The target was a two-component response regulator protein from Pirellulaceae.

Target sequence: MQSLHVLVIEDDVDFANTLEMTLRASHHHVTVTHNWLSVMAKLRTDDFDLIVADVETPTGNGLTALEFLNQDDAVAKIEKVFVTGRDDAETMRRCREMNAAYLHKTPRVFAELDEFVRSICNTPARVHA

Starting nanobody, numbered sequentially along the chain: QVQLVESGGGSVQAGGSLRLSCAASGNIDSIRRMGWFRQAPGKEREGVAALRRIRRTTYYADSVKGRFTVSLDNAKNTVYLQMNSLKPEDTALYYCAARDRRGGIDTLLEENYQYWGQGTQVTVSA

Here is the predicted structure of the unmutated complex.
């Protein structure tokens, strides 16, 4: 299975560590960040196949942050998945408009993330409308 | 540790088409993106088109959008550049390039690519 380079942005250190461990168990390279300045710095120095982000942070909204960063086409075209406790229709809509996957934080979320990551290697990018 | 071999260059009249191929071999499991750069006489080398191996997301320089198509055959580890509606300004030495995860996310910056072919000449006459 192809090894990805995954950028994780998650304020909760324990949850971020569990995401990292899950992805590393499937032999992916993982870079963990806890704030959006670190995300911006890493995007200048490394290439990433996937961004795993939370929507809710104490200081902001991850959807808003990535909507802004996606003004750069290089960032917009990186695959994205939001892993979040939010389940409202607006959150799901904003993920869809960004072409980002959505995973609800449940006990199954780590298995669902692993399944999503596996699917990335076998599915061509969607044709742009 | 990665070898890239281009083919398919040649001479064609304006309005014509050519298809370039680049076969990758060696330690290719680490390669994240593959693409095409070109250098016209007296000019700096510039990015033309590239794709991610994951999901085959494509990127194009503005000067070639709508005319060139980059694609990948994973089974053959071969990237292609289909060049249609060729213009004299497309005349250049075309290089295949590949990169791992090092360097930033900018897709068409040559500084972000670690592996290079020797190049194949494309000449477009008026």

All structures and outcomes here were computed, and none was tested by experiment.

The first mutant combined D29E in the binder's CDR1 with I105P in CDR3. D29 had no steady partner, whereas I105 lay against target L43, A74, V75 and I78 and made a backbone hydrogen bond to L43. Together, the mutations were predicted to decrease affinity sharply. The model could not place the binder reliably, perhaps because proline lacks both isoleucine's reach and a backbone NH. The starting design remained the reference.

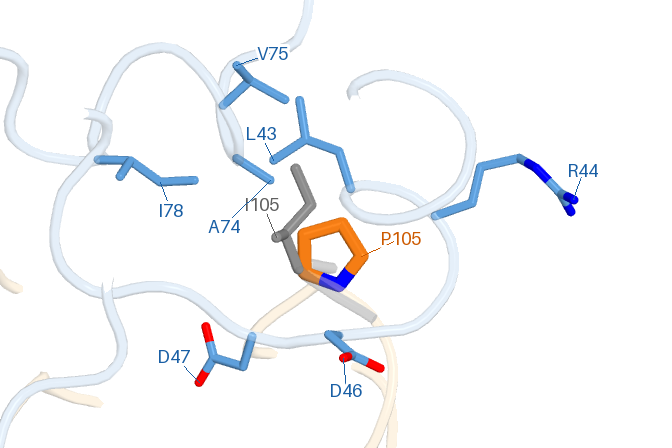
I105P near target L43, A74, V75 and I78, with the old side chain gray, the new one orange and target residues blue. Only one of the repeated predictions is pictured each time, with dashes for its possible hydrogen bonds; a bond that most other predictions lack is treated as absent in the text.

I105P was next paired with R55K in CDR2. R55 formed a salt bridge with target E79, rested on I120, P124 and A125, and hydrogen-bonded to the backbone of T123 and A125. The predicted verdict was a large loss. Again no dependable pose emerged, which cast suspicion on the shared proline without clearing the lysine.

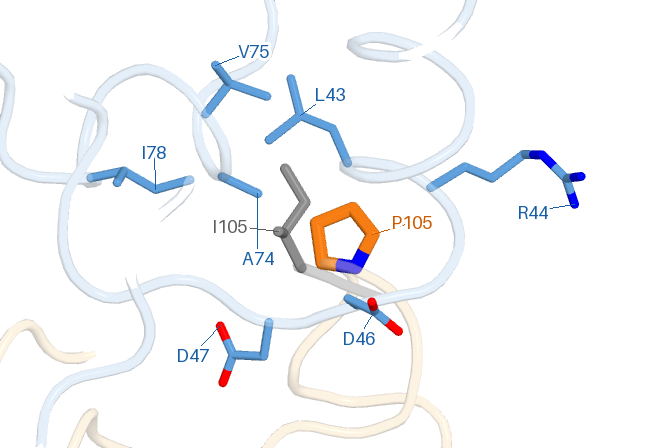
I105P beside target L43, R44, A74, V75 and I78.

D29E was then made alone, lengthening an acidic side chain that had no regular contact with the target. Predicted affinity was essentially unchanged, and the reference was kept. E29 found no partner either, so the first mutant's loss probably came from I105P or from the combination.

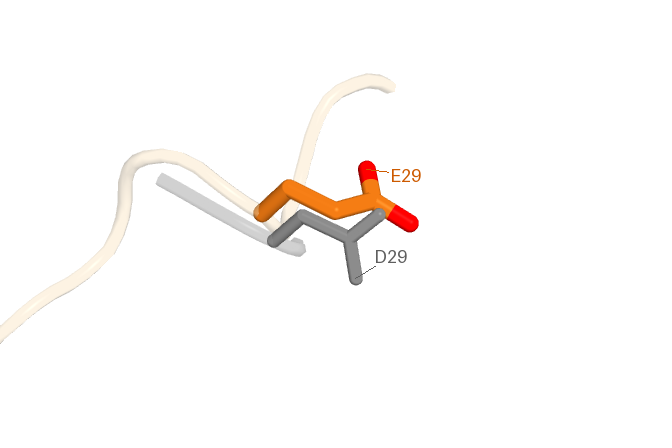
D29E, with no target residue near enough to be drawn.

Another mutant carried R101H and G103D, both in CDR3. R101 lay against target H5 and H29, hydrogen-bonding to H29 and to the D47 backbone, while G103 made backbone hydrogen bonds with T45, D46 and D47. The model estimated that the pair greatly diminished binding, and it settled on no pose. An aspartate beside D46 and D47 would plausibly be both crowded and repelled, though it was not tried alone.

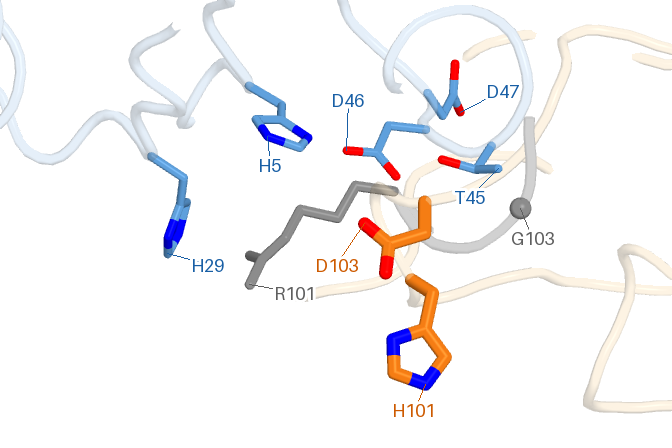
G103D and R101H with target H5, H29, T45, D46 and D47.

R101H was then combined with I105P, altering both the contact with the target's histidines and the one with its L43 patch. Predicted binding was stronger than for the reference, and this mutant took its place. H101 still lay against H5 and H29, but P105 now sat on R44, T45 and D46. In CDR1, D29 engaged target M1 and S3, and the I31 backbone bonded to Q2, although some contacts of binder R32, R52 and I54 lapsed. Both mutations had appeared in losing pairs, so they may have worked together to reseat CDR3.

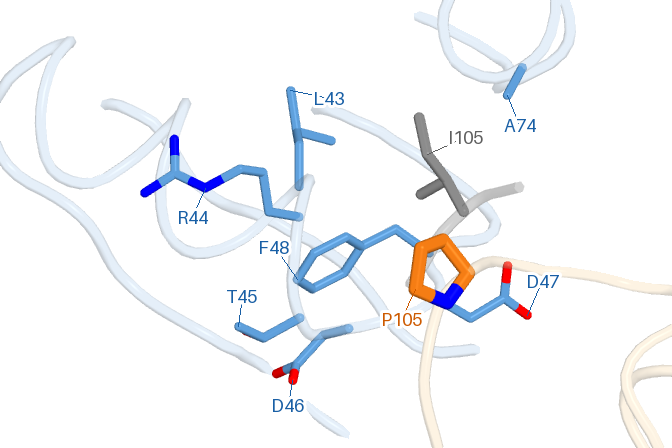
I105P among target L43, R44, T45 and D46.

On this background came R33K in CDR1 and R55K in CDR2. R33 formed a salt bridge with target D47, and R55 paired with E79 while touching I120 and the A125 backbone. The two mutations increased predicted affinity, and the mutant became the reference. Both lysines kept their salt bridges and the H101 backbone gained a hydrogen bond to target H5, while binder Y59 left K77. The slimmer cations may have fitted more easily, but neither could be credited individually.

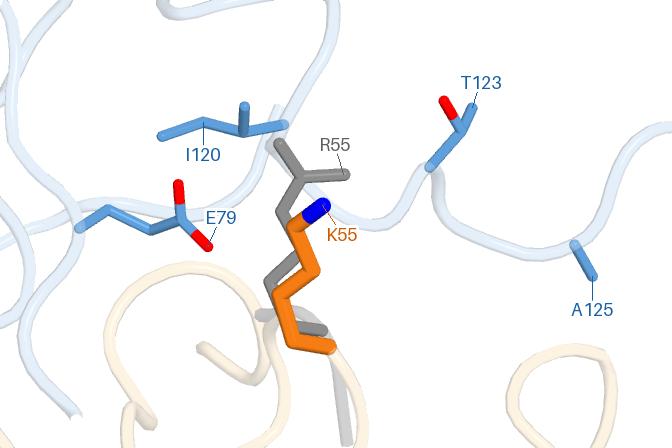
R55K with target E79, I120, T123 and A125.

R52S removed a CDR2 arginine that made salt bridges with target D47 and D49 and a hydrogen bond to the F48 backbone. The computed verdict was neutral, and the mutation was not retained. S52 had no steady contact, and binder I54 moved from target D49 to Q2. Binder R32, K33 and R99 probably supplied enough positive charge to this acidic loop.

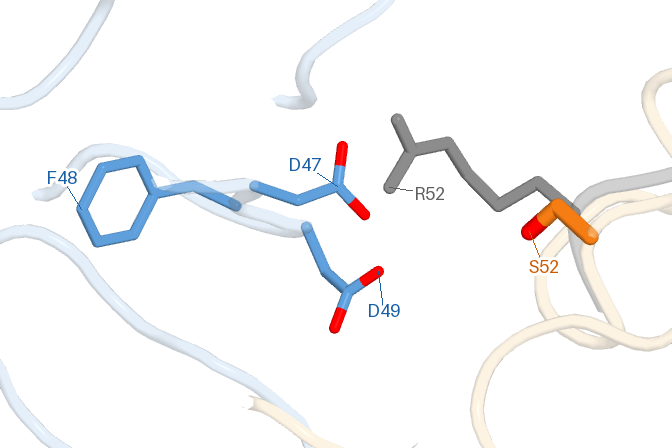
R52S beside target D47, F48 and D49.

G104L added a side chain to a CDR3 glycine that only grazed target T45, D46 and D47. Predicted affinity was much reduced, and no convincing complex formed. The glycine's value probably lay in its small size or in the backbone angles it allowed.

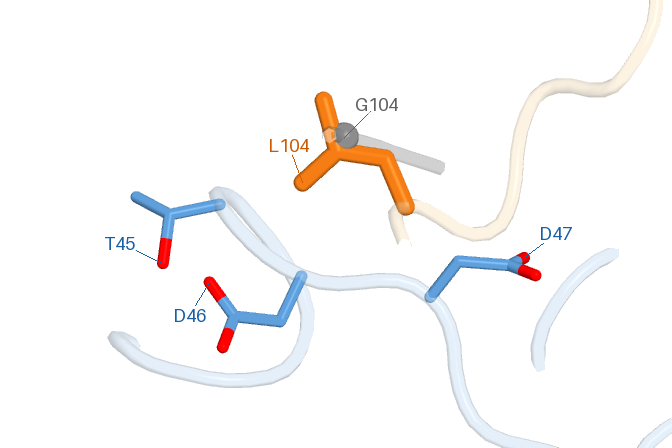
G104L laid onto the reference pose, near target T45, D46 and D47.

D29H and R32Y were introduced together in CDR1. D29 bonded to target M1 and S3, while R32 lay along L4 and H5 and formed salt bridges with D47 and D49. The model estimated that binding was greatly diminished. The new histidine made backbone bonds to Q2 and S3, and Y32 settled against S3, L4, H5 and D49, but the H101 backbone bond to H5 disappeared. Aromatic packing seemed a poor substitute for the salt bridges, although D29H may have shared the blame.

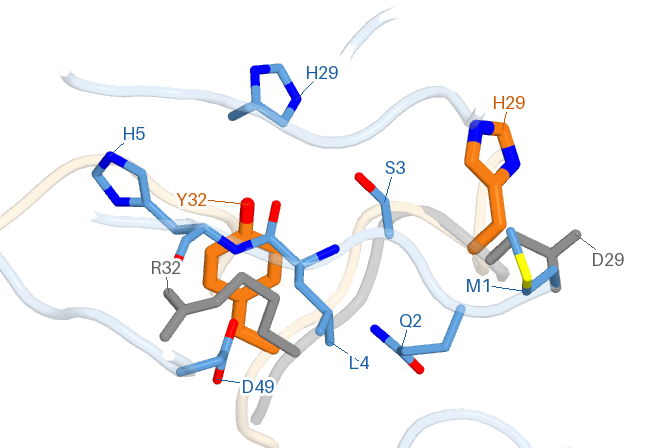
R32Y and D29H with target M1, Q2, S3, L4, H5 and D49.

K33M was paired with R52S, replacing residues that both formed salt bridges with target D47. Predicted binding was far weaker than for the reference, with no trustworthy pose. Since R52S alone had been tolerated, either K33's charge mattered in itself or the acidic loop could spare one cation but not both.

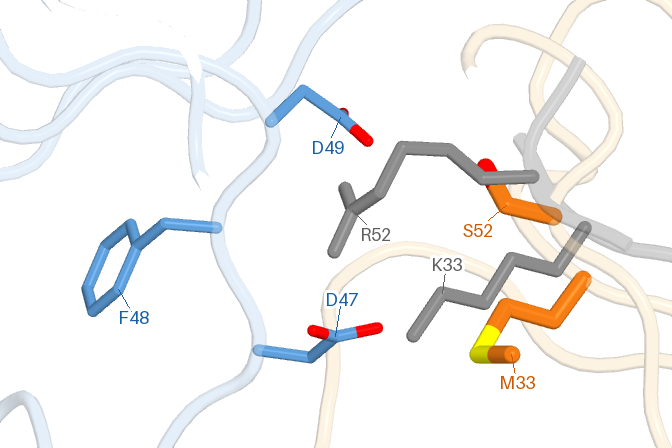
R52S and K33M near target D47, F48 and D49.

The next mutant combined K55G with the reversion H101R. K55 paired with target E79, and H101 contacted H5 and H29. These mutations markedly decreased predicted affinity. R101 retained contact with both histidines, and binder T58 and Y59 picked up target K77, but G55 merely brushed I120, P124 and A125. Losing the E79 salt bridge was a likely cost, though the reversion may also have undone the cooperation with P105.

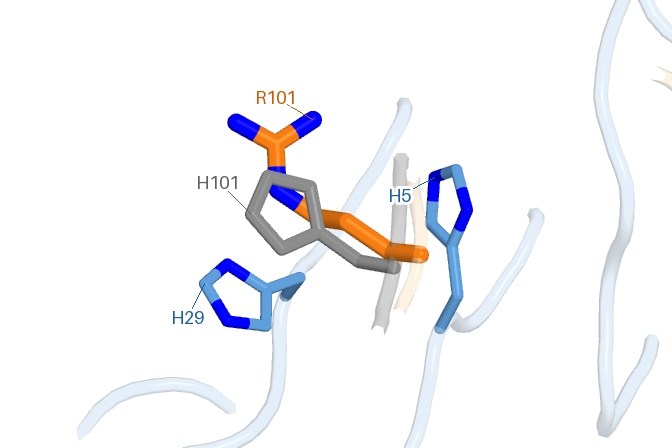
H101R against target H5 and H29.

S30I and G104Y enlarged two small binder residues, the first just reaching target S3 and the second skimming T45 to D47. The verdict was a large predicted loss, and the binder could not be docked with confidence. This echoed G104L and suggested that position 104 tolerated little bulk, leaving the effect of S30I unresolved.

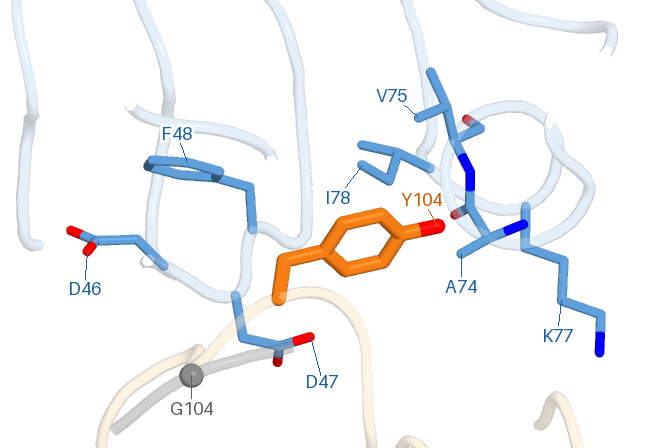
G104Y laid onto the reference pose, near target D46, D47, F48, K77 and I78.

D29W was tried with T57K in CDR2. D29 held target M1 and S3, and T57 rested on K77. Predicted affinity was strongly reduced. The binder shifted on the target, leaving W29 only marginally in touch with S3 and K57 still against K77. Either the loss of the N-terminal contacts or the meeting of two lysines could have been responsible.

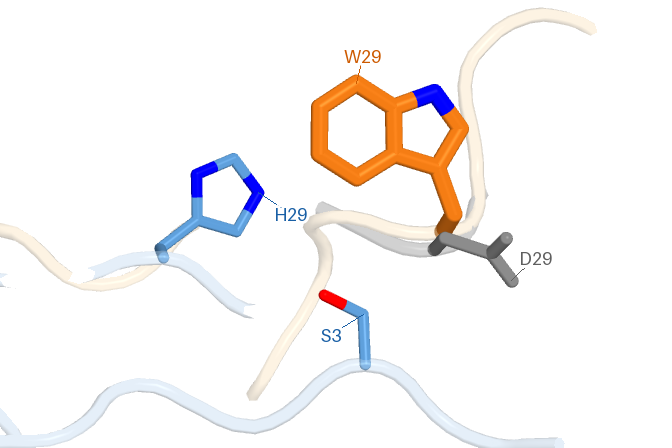
D29W with the two binders superposed, showing target S3 and H29.

D29L was combined with R53T, again replacing the aspartate that held target M1 and S3, along with a CDR2 arginine that hardly reached Q2. The model estimated much weaker binding. L29 kept the backbone bond to S3 but lost M1, and T53 stayed peripheral. Binder I54 and Y59 gained contacts with target Q2 and K77, while H101 lost its backbone bond to H5. D29 may have become useful once it engaged M1, though R53T could also have contributed.

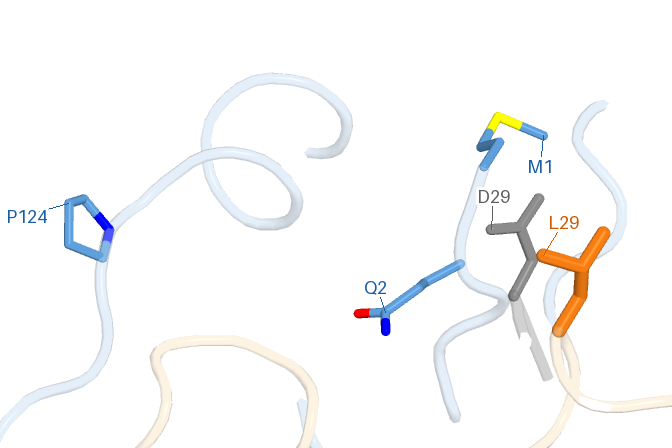
D29L with target M1, Q2 and P124.

G103Q and P105N changed the CDR3 segment in which G103 lightly touched target T45 to D47 and P105 sat on R44 to D46. Predicted binding fell far below that of the reference, and no pose was well supported. Replacing both a glycine and a proline plausibly disturbed the shape of the loop.

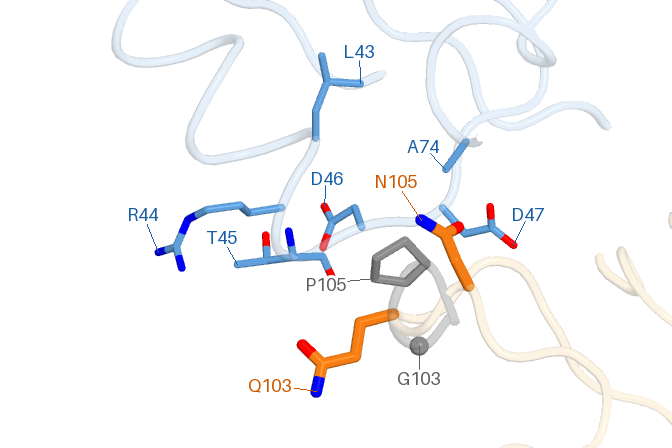
P105N and G103Q along target R44, T45, D46 and D47.

R56V replaced a CDR2 arginine that had no consistent target contact. The mutation increased predicted affinity and was carried into a new reference. V56 packed against target A125, and K55 reached I120. Binder R52 gave up F48 and D49 for the K77 backbone and a salt bridge with E79. A compact hydrophobic residue probably suited A125, and removing a positive charge near target R126 may also have helped.

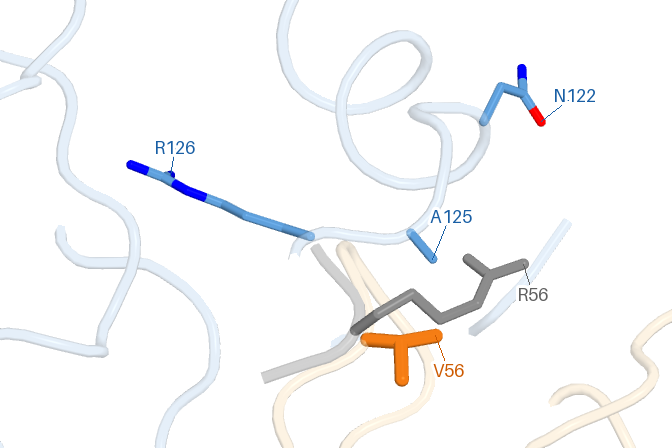
R56V near target N122, A125 and R126.

R32H altered the CDR1 arginine that lay against target H5 and formed salt bridges with D47 and D49. The computed verdict was a large loss, so the reference stood. H32 hydrogen-bonded to both aspartates, but the salt bridges were gone, as was the H101 backbone bond to H5. As with tyrosine, a largely neutral ring apparently could not replace a long cation here.

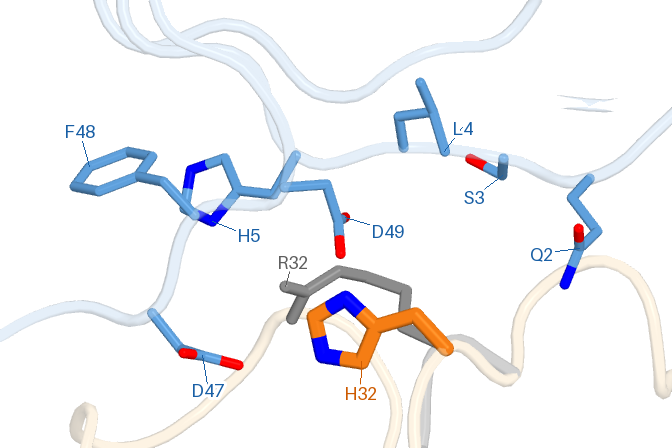
R32H with target H5, D47, F48 and D49.

The best design overall was therefore the R56V mutant, which also carried R33K, R55K, R101H and I105P. It had a confidently modelled interface and was predicted to bind far better than the starting nanobody.

Its sequence: QVQLVESGGGSVQAGGSLRLSCAASGNIDSIRKMGWFRQAPGKEREGVAALRRIKVTTYYADSVKGRFTVSLDNAKNTVYLQMNSLKPEDTALYYCAARDHRGGPDTLLEENYQYWGQGTQVTVSA

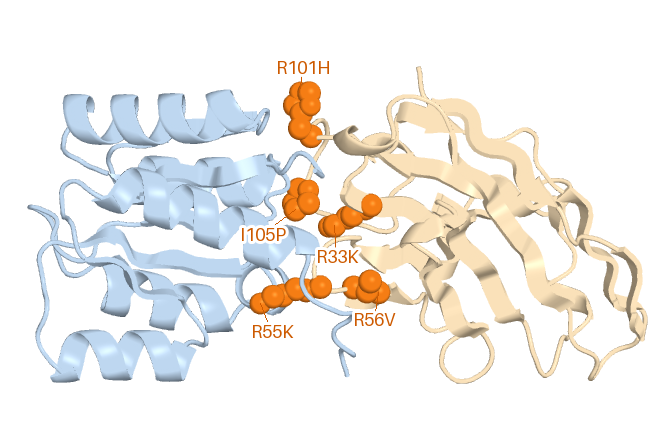
The final complex, with the target pale blue, the binder pale orange and side chains that differ from the start as orange spheres.

Above all, the predictions favored positive charge facing the target's acidic residues. D47 and D49 were served by binder R32, K33 and R99, with R32 the best supported by a single mutation and R99 never varied. Target E79 was met by K55 and R52, although R52 had been dispensable before V56 arrived. Around these salt bridges, the models favored a small hydrophobic residue at binder position 56 against target A125, D29 at the target's N terminus, and H101 on target H5 and H29 together with P105 on R44 to D46.

The predictions argued against neutral rings at binder position 32 and bulk at G104. Less firmly, because the evidence came from double mutants, they disfavored replacing G103, removing the charge at 33 or 55, and putting histidine, tryptophan or leucine at 29 once it had engaged the target. Proline at 105 was favored only alongside H101, so the two were best treated as a unit.